# Reading a minibinder interface, mutation by mutation

The target is an N-acetylmuramoyl-L-alanine amidase family protein from Clostridia, and the sequence used may be only one of its domains.

Target sequence: MAKWLIDPGHGGVDSGATYKGRRECDDVLKLSLRVGELLKNNNENVYYTRSIDTTISLAERSNKENNGDYDYFISIHRNAYQPEIVKGFEIHVYANGGIAEQLANKVNSKVVKNGFVNRGIKISNFHVLRETKSPAILVEVGFIDNTSDNKIFDSKFEQIAQSIVKGCLLQIGKSISITSNSLNNNEVYYRCVVGSFKEKRNAEVRKAELISKGYKDTFIEVYKGK

Starting minibinder, the first parent sequence: MSEEIEKYFKELLDESIEDLVAIFEELGIKDRKEKEKHAKYALKEFKRRLRMIGDGDEEDDKEARKKRYNLMQARIAKLLK

Predicted complex (target, then binder):
Amino acid sequence: MAKWLIDPGHGGVDSGATYKGRRECDDVLKLSLRVGELLKNNNENVYYTRSIDTTISLAERSNKENNGDYDYFISIHRNAYQPEIVKGFEIHVYANGGIAEQLANKVNSKVVKNGFVNRGIKISNFHVLRETKSPAILVEVGFIDNTSDNKIFDSKFEQIAQSIVKGCLLQIGKSISITSNSLNNNEVYYRCVVGSFKEKRNAEVRKAELISKGYKDTFIEVYKGK
Amino acid sequence: MSEEIEKYFKELLDESIEDLVAIFEELGIKDRKEKEKHAKYALKEFKRRLRMIGDGDEEDDKEARKKRYNLMQARIAKLLK
């Protein structure tokens, strides 16, 4: 169980980047809260620099991080430049070669599969990366001034949030637990996975063993990785 | 202000100007008023990046941002001559 500080960029009087009435600060707040919820559902400790639309300074963000003994810091932003010219997903770190870059690579590799152009990992001297003591990444979730990126952000919102969380959990040696679609859309189910096998016969042996020990609702689910 | 942050700002300024020139070339923009529109966006995004970087206490950072913003404006004016 790690302790995560999630930093939704901008807020309050600072909209962040804007395009055709769309505000960065709103997009990133919604995504940050969903990422945090998914992390909590996977037994992680999650905190936020903000959880509502409110103004917080760079110093307030870094001070909260410095005062809390966090394991990871994740700042969530959306990019901008020239309307409709640049697109893609990128992550910023303060320096390469460390734990932050490892986390960034894992998150980047999961998120870009949702259809973003992969802009890779950048080294940047942003305040929240420089002035925090825990491994810190700043995620730029596509360009808010690019229609294609906005379409991905909107149509794949849940998958983007899950992808960020998958990268985070992979960093700490955990697999994401997402409830499968159930007969009741309002219910959450937690599945205990007791093995993964390349050969079905080995999965059948494990199932039979568990059934003999009283776990009669044991079943095999086909998982196609990669 | 650290030597590392100053180098980063210099690189950011140079990259911002190079990107703007590349946009003019890629899109075939020759009209001055069109160039000014793109320069306005580049300046807006440079300003946004300056705020994300931050530098020292709030008042010193304000003055540093203003100085760097003015340098970007001067580079744009030279480019558009």
């Amino acid at each position: 169980m790690a302790k995560w500080l999630i930093d939704p960029g901008h807020g309050g009087v600072d909209s962040g980047a804007t395009y055709k009435g769309r505000r960065e600060c709103d997009d990133v707040l919604k995504l940050s809260l969903r990422v945090g919820e998914l992390l909590k559902n996977n037994n992680e400790n999650v905190y936020y620099t903000r959880s509502i639309d409110t103004t917080i300074s760079l110093a307030e963000r870094s001070n909260k991080e410095n005062n809390g003994d966090y394991d990871y810091f994740i700042s969530i932003h959306r990019n901008a430049y020239q309307p409709e010219i640049v697109k893609g997903f990128e992550i910023h770190v303060y320096a390469n070669g460390g734990i932050a870059e490892q986390l960034a690579n894992k998150v980047n590799s999961k998120v870009v599969k949702n259809g973003f152009v992969n802009r890779g990992i950048k080294i940047s001297n942003f305040h929240v990366l420089r002035e925090t003591k825990s491994p810190a990444i700043l995620v730029e979730v596509g360009f808010i001034d690019n229609t294609s990126d906005n379409k991905i952000f909107d149509s794949k919102f849940e998958q983007i949030a899950q992808s960020i969380v998958k990268g985070c959990l992979l960093q700490i040696g955990k697999s994401i637990s997402i409830t499968s679609n159930s007969l009741n859309n309002n219910e959450v189910y937690y599945r205990c996975v007791v093995g993964s096998f390349k050969e079905k016969r080995n999965a059948e042996v494990r199932k039979a063993e568990l059934i003999s020990k009283g776990y009669k609702d044991t079943f095999i689910e086909v998982y196609k990785g990669k | 202000m650290s030597e590392e942050i100053e180098k980063y700002f210099k690189e950011l300024l140079d990259e911002s100007i190079e990107d703007l020139v590349a946009i003019f070339e890629e899109l075939g923009i020759k009209d001055r008023k069109e160039k000014e529109k793109h320069a306005k966006y580049a300046l807006k995004e440079f300003k946004r990046r300056l705020r994300m970087i931050g530098d020292g206490d709030e008042e010193d950072d304000k003055e540093a941002r203003k100085k760097r913003y003015n340098l970007m404006q001067a580079r744009i004016a030279k480019l558009l001559k």

Every structure and every outcome below is computed, not measured, so real binding may differ from what is described.

## Glutamate 4 to methionine, alanine 42 to serine

Glu4, on the binder's first helix, hydrogen-bonds to target Tyr94. Ala42, on the second helix, makes only slight contact with target Gln82. The double variant is a far poorer predicted binder, and the parent sequence stands. The model finds no binding pose it trusts, so there are no new contacts to read. Methionine lacks the charged, hydrogen-bonding group of glutamate, which may matter here, but the two mutations are not separated.

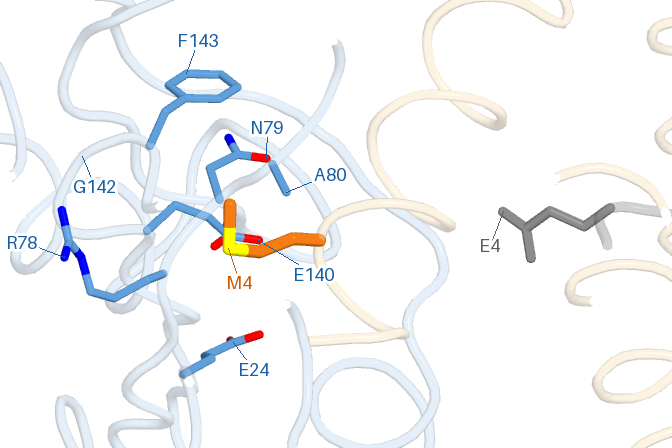
Glutamate 4 to methionine, laid onto the parent's pose near target Glu24, Asn79 and Glu140: old side chain gray, new one orange, target residues blue. In every panel, a dashed line is a polar contact in that particular model; only those that persist from model to model count as bonds in the text.

## Glutamate 58 to aspartate

Glu58 lies on the binder's third helix and has no steady contact with the target. Predicted affinity is lower for this variant, so the mutation is dropped. Asp58 keeps the negative charge on a shorter side chain and also makes no steady target contact. The contacts do not explain the loss.

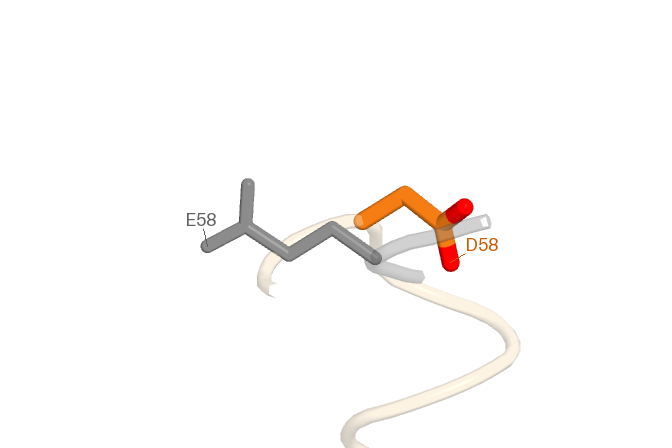
Glutamate 58 to aspartate, with no target residue close enough to be drawn.

## Aspartate 19 to glutamate

Asp19, on the first helix, just reaches target Tyr81. The change adds length and keeps the charge. It is predicted to destabilize the complex, and the parent is retained. Glu19 does pack against Tyr81, while the binder's Leu27 and Ala42 gain contacts with target Ile85 and Tyr81. Yet the binder's Arg48 loses its packing on target Ala17 and its salt bridge with target Glu24. Losing that charge pairing may outweigh the gains.

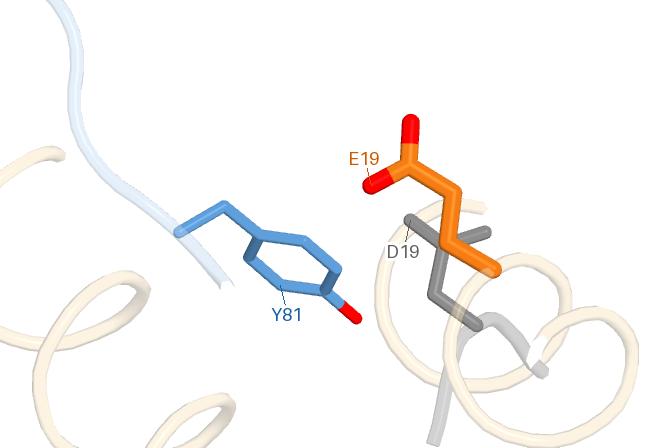
Aspartate 19 to glutamate, beside target Tyr81.

## Tyrosine 41 to phenylalanine, lysine 44 to tyrosine

Both residues are on the second helix. Tyr41 packs against target Pro83, and Lys44 lightly touches target Thr18. With both replaced, predicted affinity is much lower, and the parent sequence remains in use. No reliable pose emerges. Phenylalanine keeps the ring but loses tyrosine's hydroxyl, while tyrosine 44 swaps a positive charge for a bulky ring. Either change could be at fault.

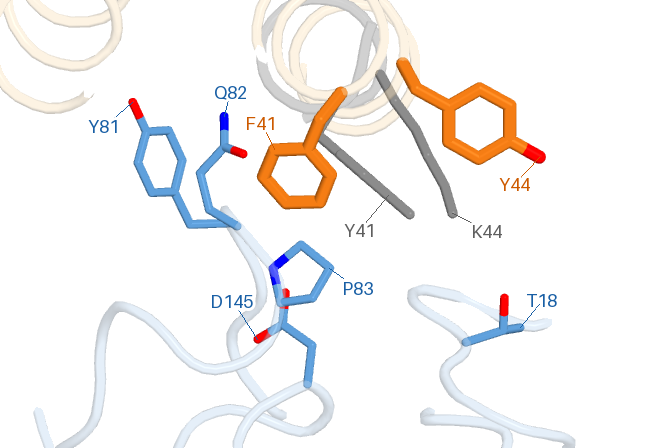
Tyrosine 41 to phenylalanine and lysine 44 to tyrosine, laid onto the parent's pose near target Thr18, Gln82 and Pro83.

## Histidine 38 to leucine, tyrosine 41 to tryptophan

His38, on the second helix, packs on target Gln82 and hydrogen-bonds to it through both backbone and side chain. Tyr41, one turn along, packs on target Pro83. This pair makes a far poorer predicted binder and is not kept. The interface is no longer modelled with confidence. Leucine cannot hydrogen-bond through its side chain, a plausible handicap beside the polar Gln82, though tryptophan 41 may share the blame.

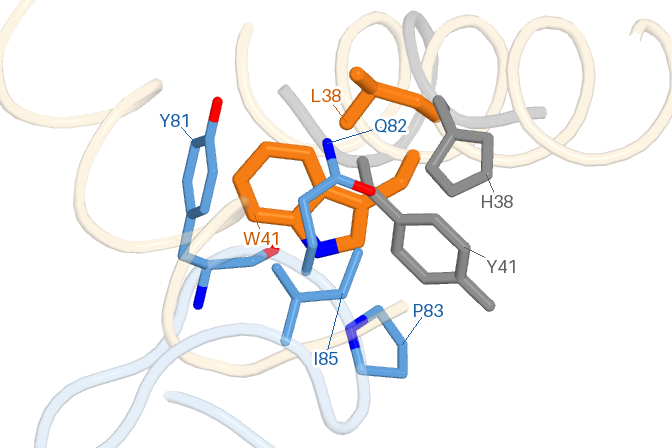
Histidine 38 to leucine and tyrosine 41 to tryptophan, laid onto the parent's pose near target Gln82, Pro83 and Ile85.

## Tyrosine 8 to valine, aspartate 55 to glutamate

Tyr8, on the first helix, packs on target Ser124 and Asn125. Asp55, in the loop after the second helix, lightly touches target Arg130. The combination is predicted to destabilize the complex severely, leaving the parent unchanged. No dependable pose remains. Valine is smaller than tyrosine and has neither ring nor hydroxyl, so lost contact at position 8 is a reasonable suspicion, not a demonstrated cause.

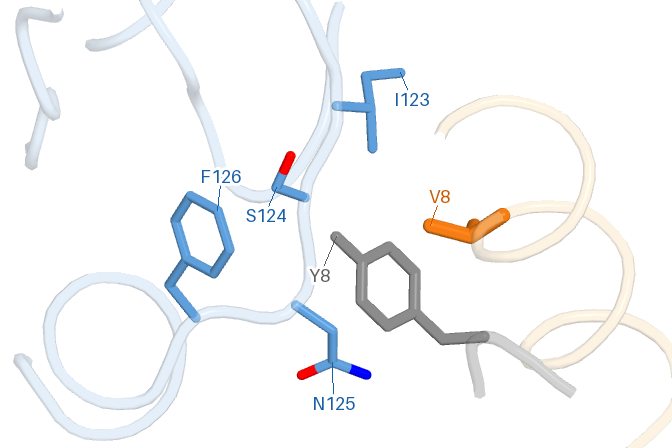
Tyrosine 8 to valine, laid onto the parent's pose near target Ser124, Asn125 and Phe126.

## Arginine 48 to leucine

Arg48, on the second helix, packs on target Ala17 and forms a salt bridge with target Glu24. Predicted affinity falls greatly when leucine takes its place, and the parent sequence is kept. The model cannot place the variant with confidence. Because this mutation is tested alone, the loss belongs to position 48. Leucine carries no charge, so it cannot pair with Glu24, which probably contributes.

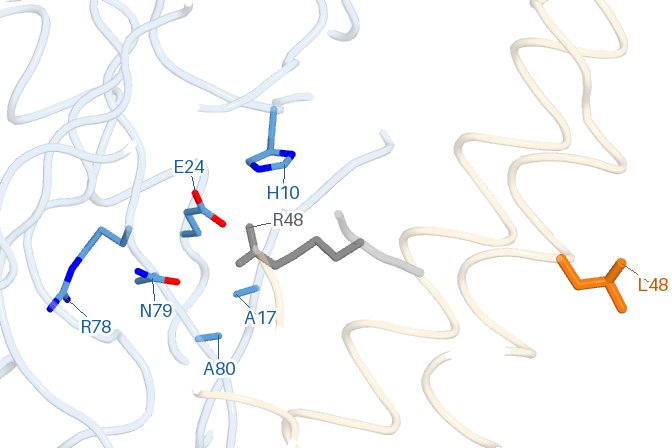
Arginine 48 to leucine, laid onto the parent's pose near target Ala17, Glu24 and Ala80.

## Arginine 49 to valine, isoleucine 53 to glutamate

Arg49, on the second helix, hydrogen-bonds to target Asn79 and packs on target Phe126. Ile53, near that helix's end, also packs on Phe126, and its backbone hydrogen-bonds to target His127 and Arg130. The double variant is a much poorer predicted binder and goes no further. Its pose is unreliable. Glutamate puts a charge where a greasy side chain met an aromatic ring, and valine removes a positive one. Either could hurt.

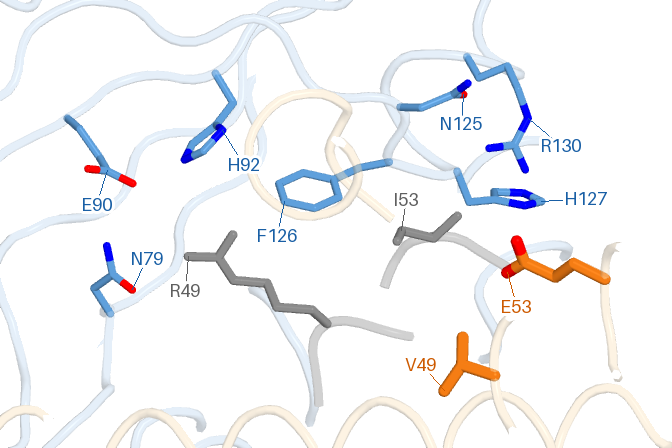
Arginine 49 to valine and isoleucine 53 to glutamate, laid onto the parent's pose near target Asn79, Phe126 and Arg130.

## Leucine 27 to glutamate, histidine 38 to tyrosine

Leu27, on the first helix, barely meets target Ile85. His38 still packs on target Gln82 and hydrogen-bonds to it through backbone and side chain. Predicted affinity is higher with this pair, and both mutations enter the new parent sequence. Tyr38 keeps the backbone hydrogen bond and packs on both Gln82 and Ile85, while Glu27 has no steady target contact. The larger aromatic side chain at 38 likely helps by covering more surface, but glutamate 27 may also contribute.

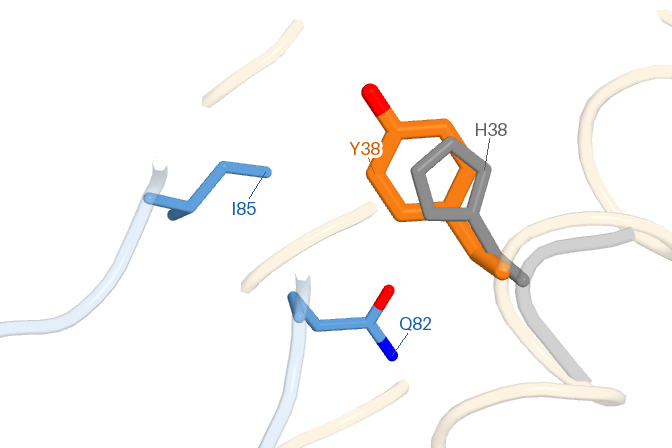
Histidine 38 to tyrosine, beside target Gln82 and Ile85.

## Tyrosine 8 to phenylalanine, glutamate 45 to arginine

Tyr8 packs on target Ser124 and Asn125. Glu45, on the second helix, packs on target Ala80 and Tyr81. This variant is predicted to bind about as well as its parent, which is retained. Phe8 still packs on Asn125 but not Ser124. Arg45 keeps Tyr81 yet sits near target Arg119, a like charge. That repulsion may cancel contacts gained elsewhere, such as the binder's Glu27 on Ile85.

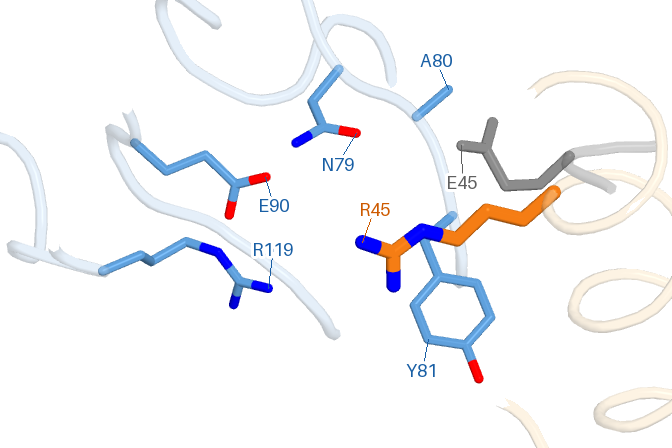
Glutamate 45 to arginine, near target Ala80, Tyr81 and Arg119.

## Glutamate 45 to alanine

In the parent, Glu45 lies against target Ala80 and Tyr81. Here it is cut back to a small, uncharged side chain. The variant is a better predicted binder and becomes the parent. Ala45 still packs on Tyr81. Elsewhere, the side chains of Tyr8 and Arg48 gain hydrogen bonds to the backbones of target Asn125 and Arg78, although Glu4 loses its bonds to Tyr94 and Asn125. A neutral residue may simply suit Tyr81's ring better than a charged one.

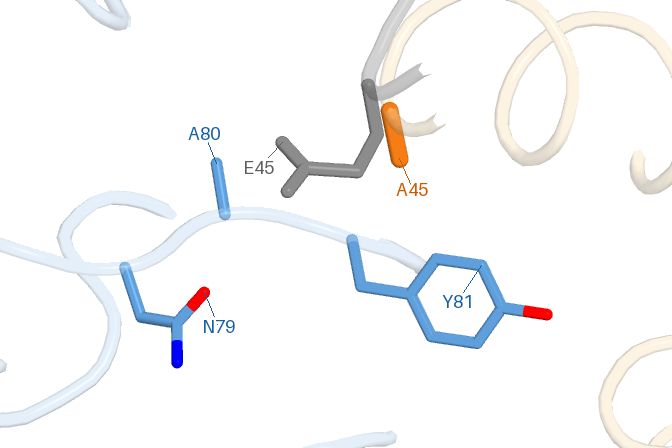
Glutamate 45 to alanine, near target Asn79, Ala80 and Tyr81.

## Tyrosine 41 to phenylalanine, alanine 42 to tyrosine

These neighbors sit on the second helix, Tyr41 against target Pro83 and Ala42 against target Tyr81. Together the mutations are predicted to destabilize the complex strongly, and the parent stays in place. No trustworthy pose is found. Tyrosine is far larger than alanine and may not fit at 42, while phenylalanine 41 again lacks the hydroxyl. The pair does not show which matters more.

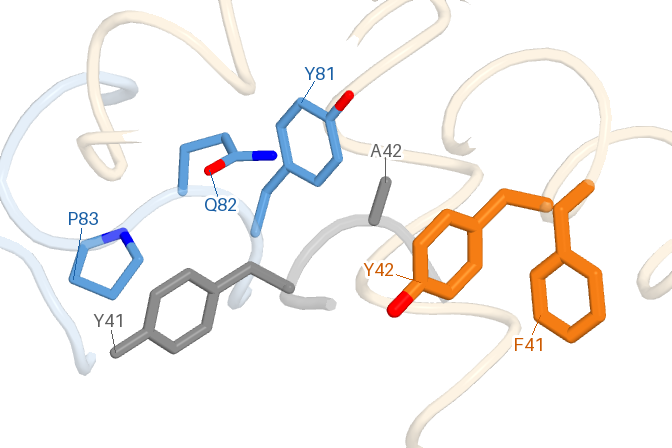
Tyrosine 41 to phenylalanine and alanine 42 to tyrosine, laid onto the parent's pose near target Tyr81, Gln82 and Pro83.

## Aspartate 19 to glutamate, glycine 56 to alanine

Asp19 again just reaches target Tyr81, now in the improved parent. Gly56, in the loop after the second helix, has no steady target contact. Predicted affinity is essentially unchanged, so neither mutation is carried forward. Glu19 touches Tyr81 as lightly as before, and Ala56 touches nothing steadily. Glu4 regains its hydrogen bond to Tyr94 while Tyr8 loses the one to Asn125's backbone, a trade that may roughly balance.

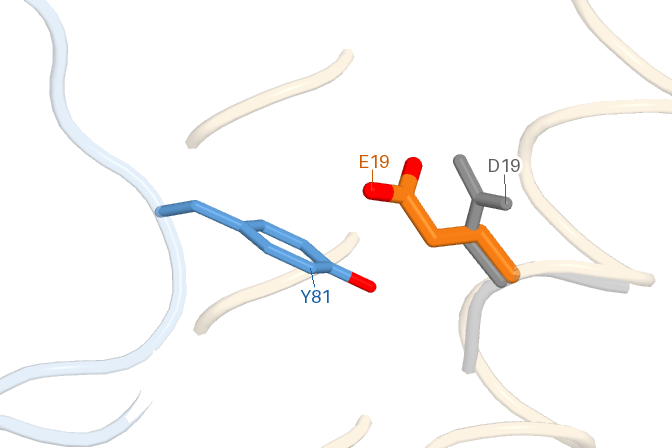
Aspartate 19 to glutamate, beside target Tyr81.

## Alanine 45 to serine, arginine 49 to lysine

Ala45 packs on target Tyr81, and Arg49 packs on target Phe126. Both are on the second helix. This variant is predicted to stabilize the complex further, and it becomes the parent sequence. Ser45 keeps Tyr81 and adds a side-chain hydrogen bond to Ala80's backbone. Lys49 keeps the positive charge but only grazes Phe126. Tyr8 now hydrogen-bonds to Ser124 and packs on Phe126. Serine's small polar group is a likely asset, though lysine's share is unknown.

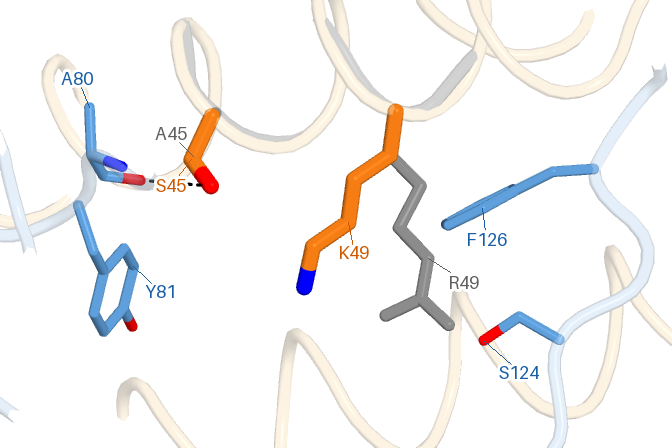
Alanine 45 to serine and arginine 49 to lysine, near target Ala80, Tyr81 and Phe126.

## Isoleucine 23 to phenylalanine, glycine 54 to aspartate

Ile23, on the first helix, lightly touches target Tyr81, Gln82, Ile85 and Val86. Gly54, in the loop, hydrogen-bonds to target Arg130 through its backbone. The double variant is a poorer predicted binder, and the parent holds. Phe23 packs on Gln82 and Ile85, and Asp54's backbone bonds to both His127 and Arg130. But Tyr8 loses its bond to Ser124, Met52 its packing on His77, and Ile53 its backbone bond to His127. Those losses may outweigh the gains.

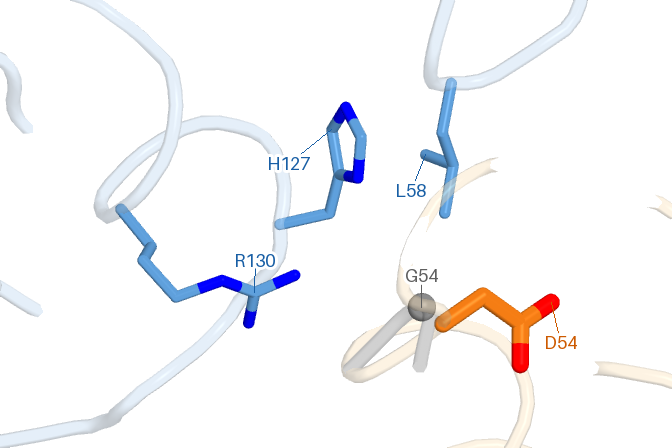
Glycine 54 to aspartate, near target Leu58, His127 and Arg130.

## Aspartate 14 to glutamate, isoleucine 17 to methionine

Both residues are on the first helix, and neither has a steady target contact. The variant is predicted to bind about equally well, so the parent is unchanged. Glu14 and Met17 make no steady target contact either. Each swap preserves the side chain's general character, charged or greasy, which fits the flat result.

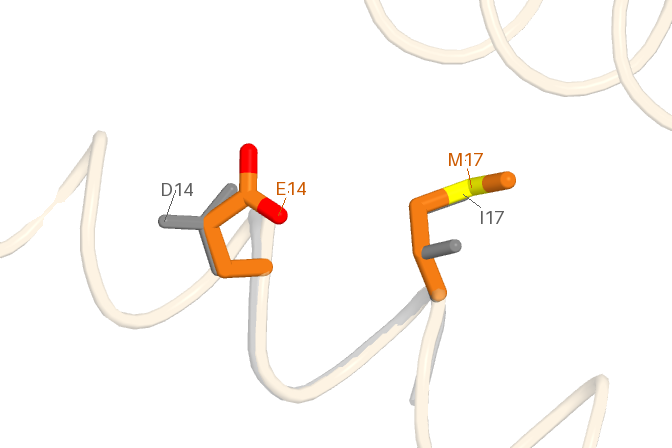
Aspartate 14 to glutamate and isoleucine 17 to methionine, with no target residue close enough to be drawn.

## Tyrosine 8 to isoleucine, isoleucine 23 to phenylalanine

Tyr8 hydrogen-bonds to target Ser124 and packs on Ser124, Asn125 and Phe126. Ile23 makes its light contacts around target Ile85. Predicted affinity is lower for the pair, and neither is adopted. Ile8 packs only on Asn125, while Phe23 packs on Gln82, Ile85 and Val86. Ser45's bond to Ala80 and Ile53's to His127 also disappear. Isoleucine has no hydroxyl or ring, a probable part of the cost.

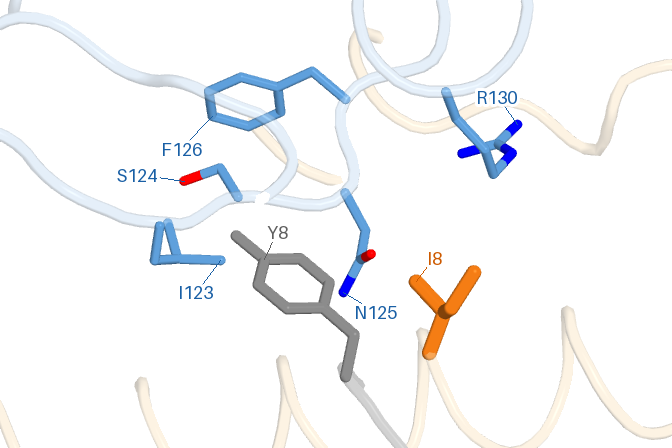
Tyrosine 8 to isoleucine, near target Ser124, Asn125 and Phe126.

## Aspartate 19 to glutamate, lysine 44 to glutamate

Asp19 barely reaches target Tyr81, and Lys44, on the second helix, has no steady target contact. The variant matches its parent in predicted affinity, and the parent is kept. Glu19 now packs on Tyr81, and Glu44 remains without steady contact. Reversing the charge at 44 probably matters little because nothing on the target is firmly engaged there.

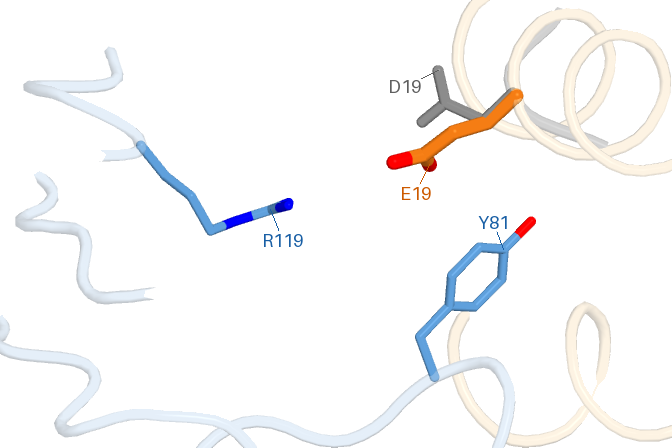
Aspartate 19 to glutamate, near target Tyr81 and Arg119.

## The best design

The best predicted binder is the parent left standing, carrying glutamate 27, tyrosine 38, serine 45 and lysine 49. Its predicted affinity is far higher than the starting design's.

Final sequence: MSEEIEKYFKELLDESIEDLVAIFEEEGIKDRKEKEKYAKYALKSFKRKLRMIGDGDEEDDKEARKKRYNLMQARIAKLLK

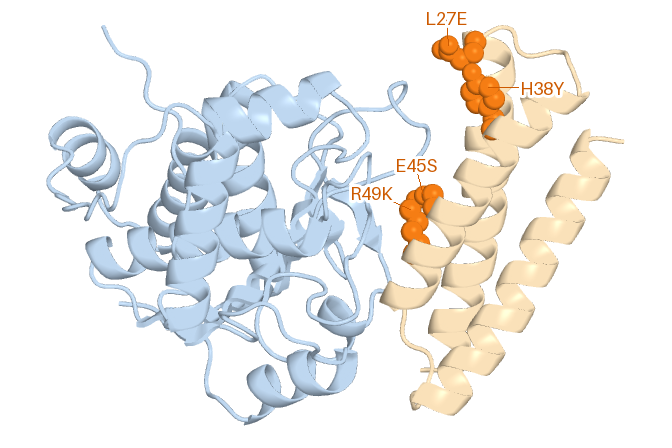
The whole final complex, target pale blue and binder pale orange, with the side chains that differ from the start as orange spheres.

## What this target wants from a binder

The predictions favor a second helix that does most of the work. Position 48 wants arginine: leucine alone is very costly, and in the final model Arg48 packs on Ala17 and Ala80 and hydrogen-bonds to Ala80's backbone. Position 45, against Tyr81, wants something small. Alanine improves on glutamate by itself, and serine looks at least as suitable, though it arrives with lysine 49.

Position 38 favors tyrosine, which packs on Gln82 and Ile85; leucine fares badly, but only alongside another mutation. Tyr41 and Ala42 are best left alone, since every variant altering either one fails, always in company. At 53, a greasy residue seems safer than glutamate, with the same caution.

On the first helix, position 8 favors an aromatic ring: phenylalanine is tolerated, while valine and isoleucine appear in poorer variants. Glu4 is worth keeping for Tyr94, and phenylalanine at 23 is doubtful despite its added contacts.

Contact counts alone mislead. Glutamate 19 gains packing yet hurts the starting design, then proves neutral in later pairs, and aspartate 58 hurts without touching the target at all.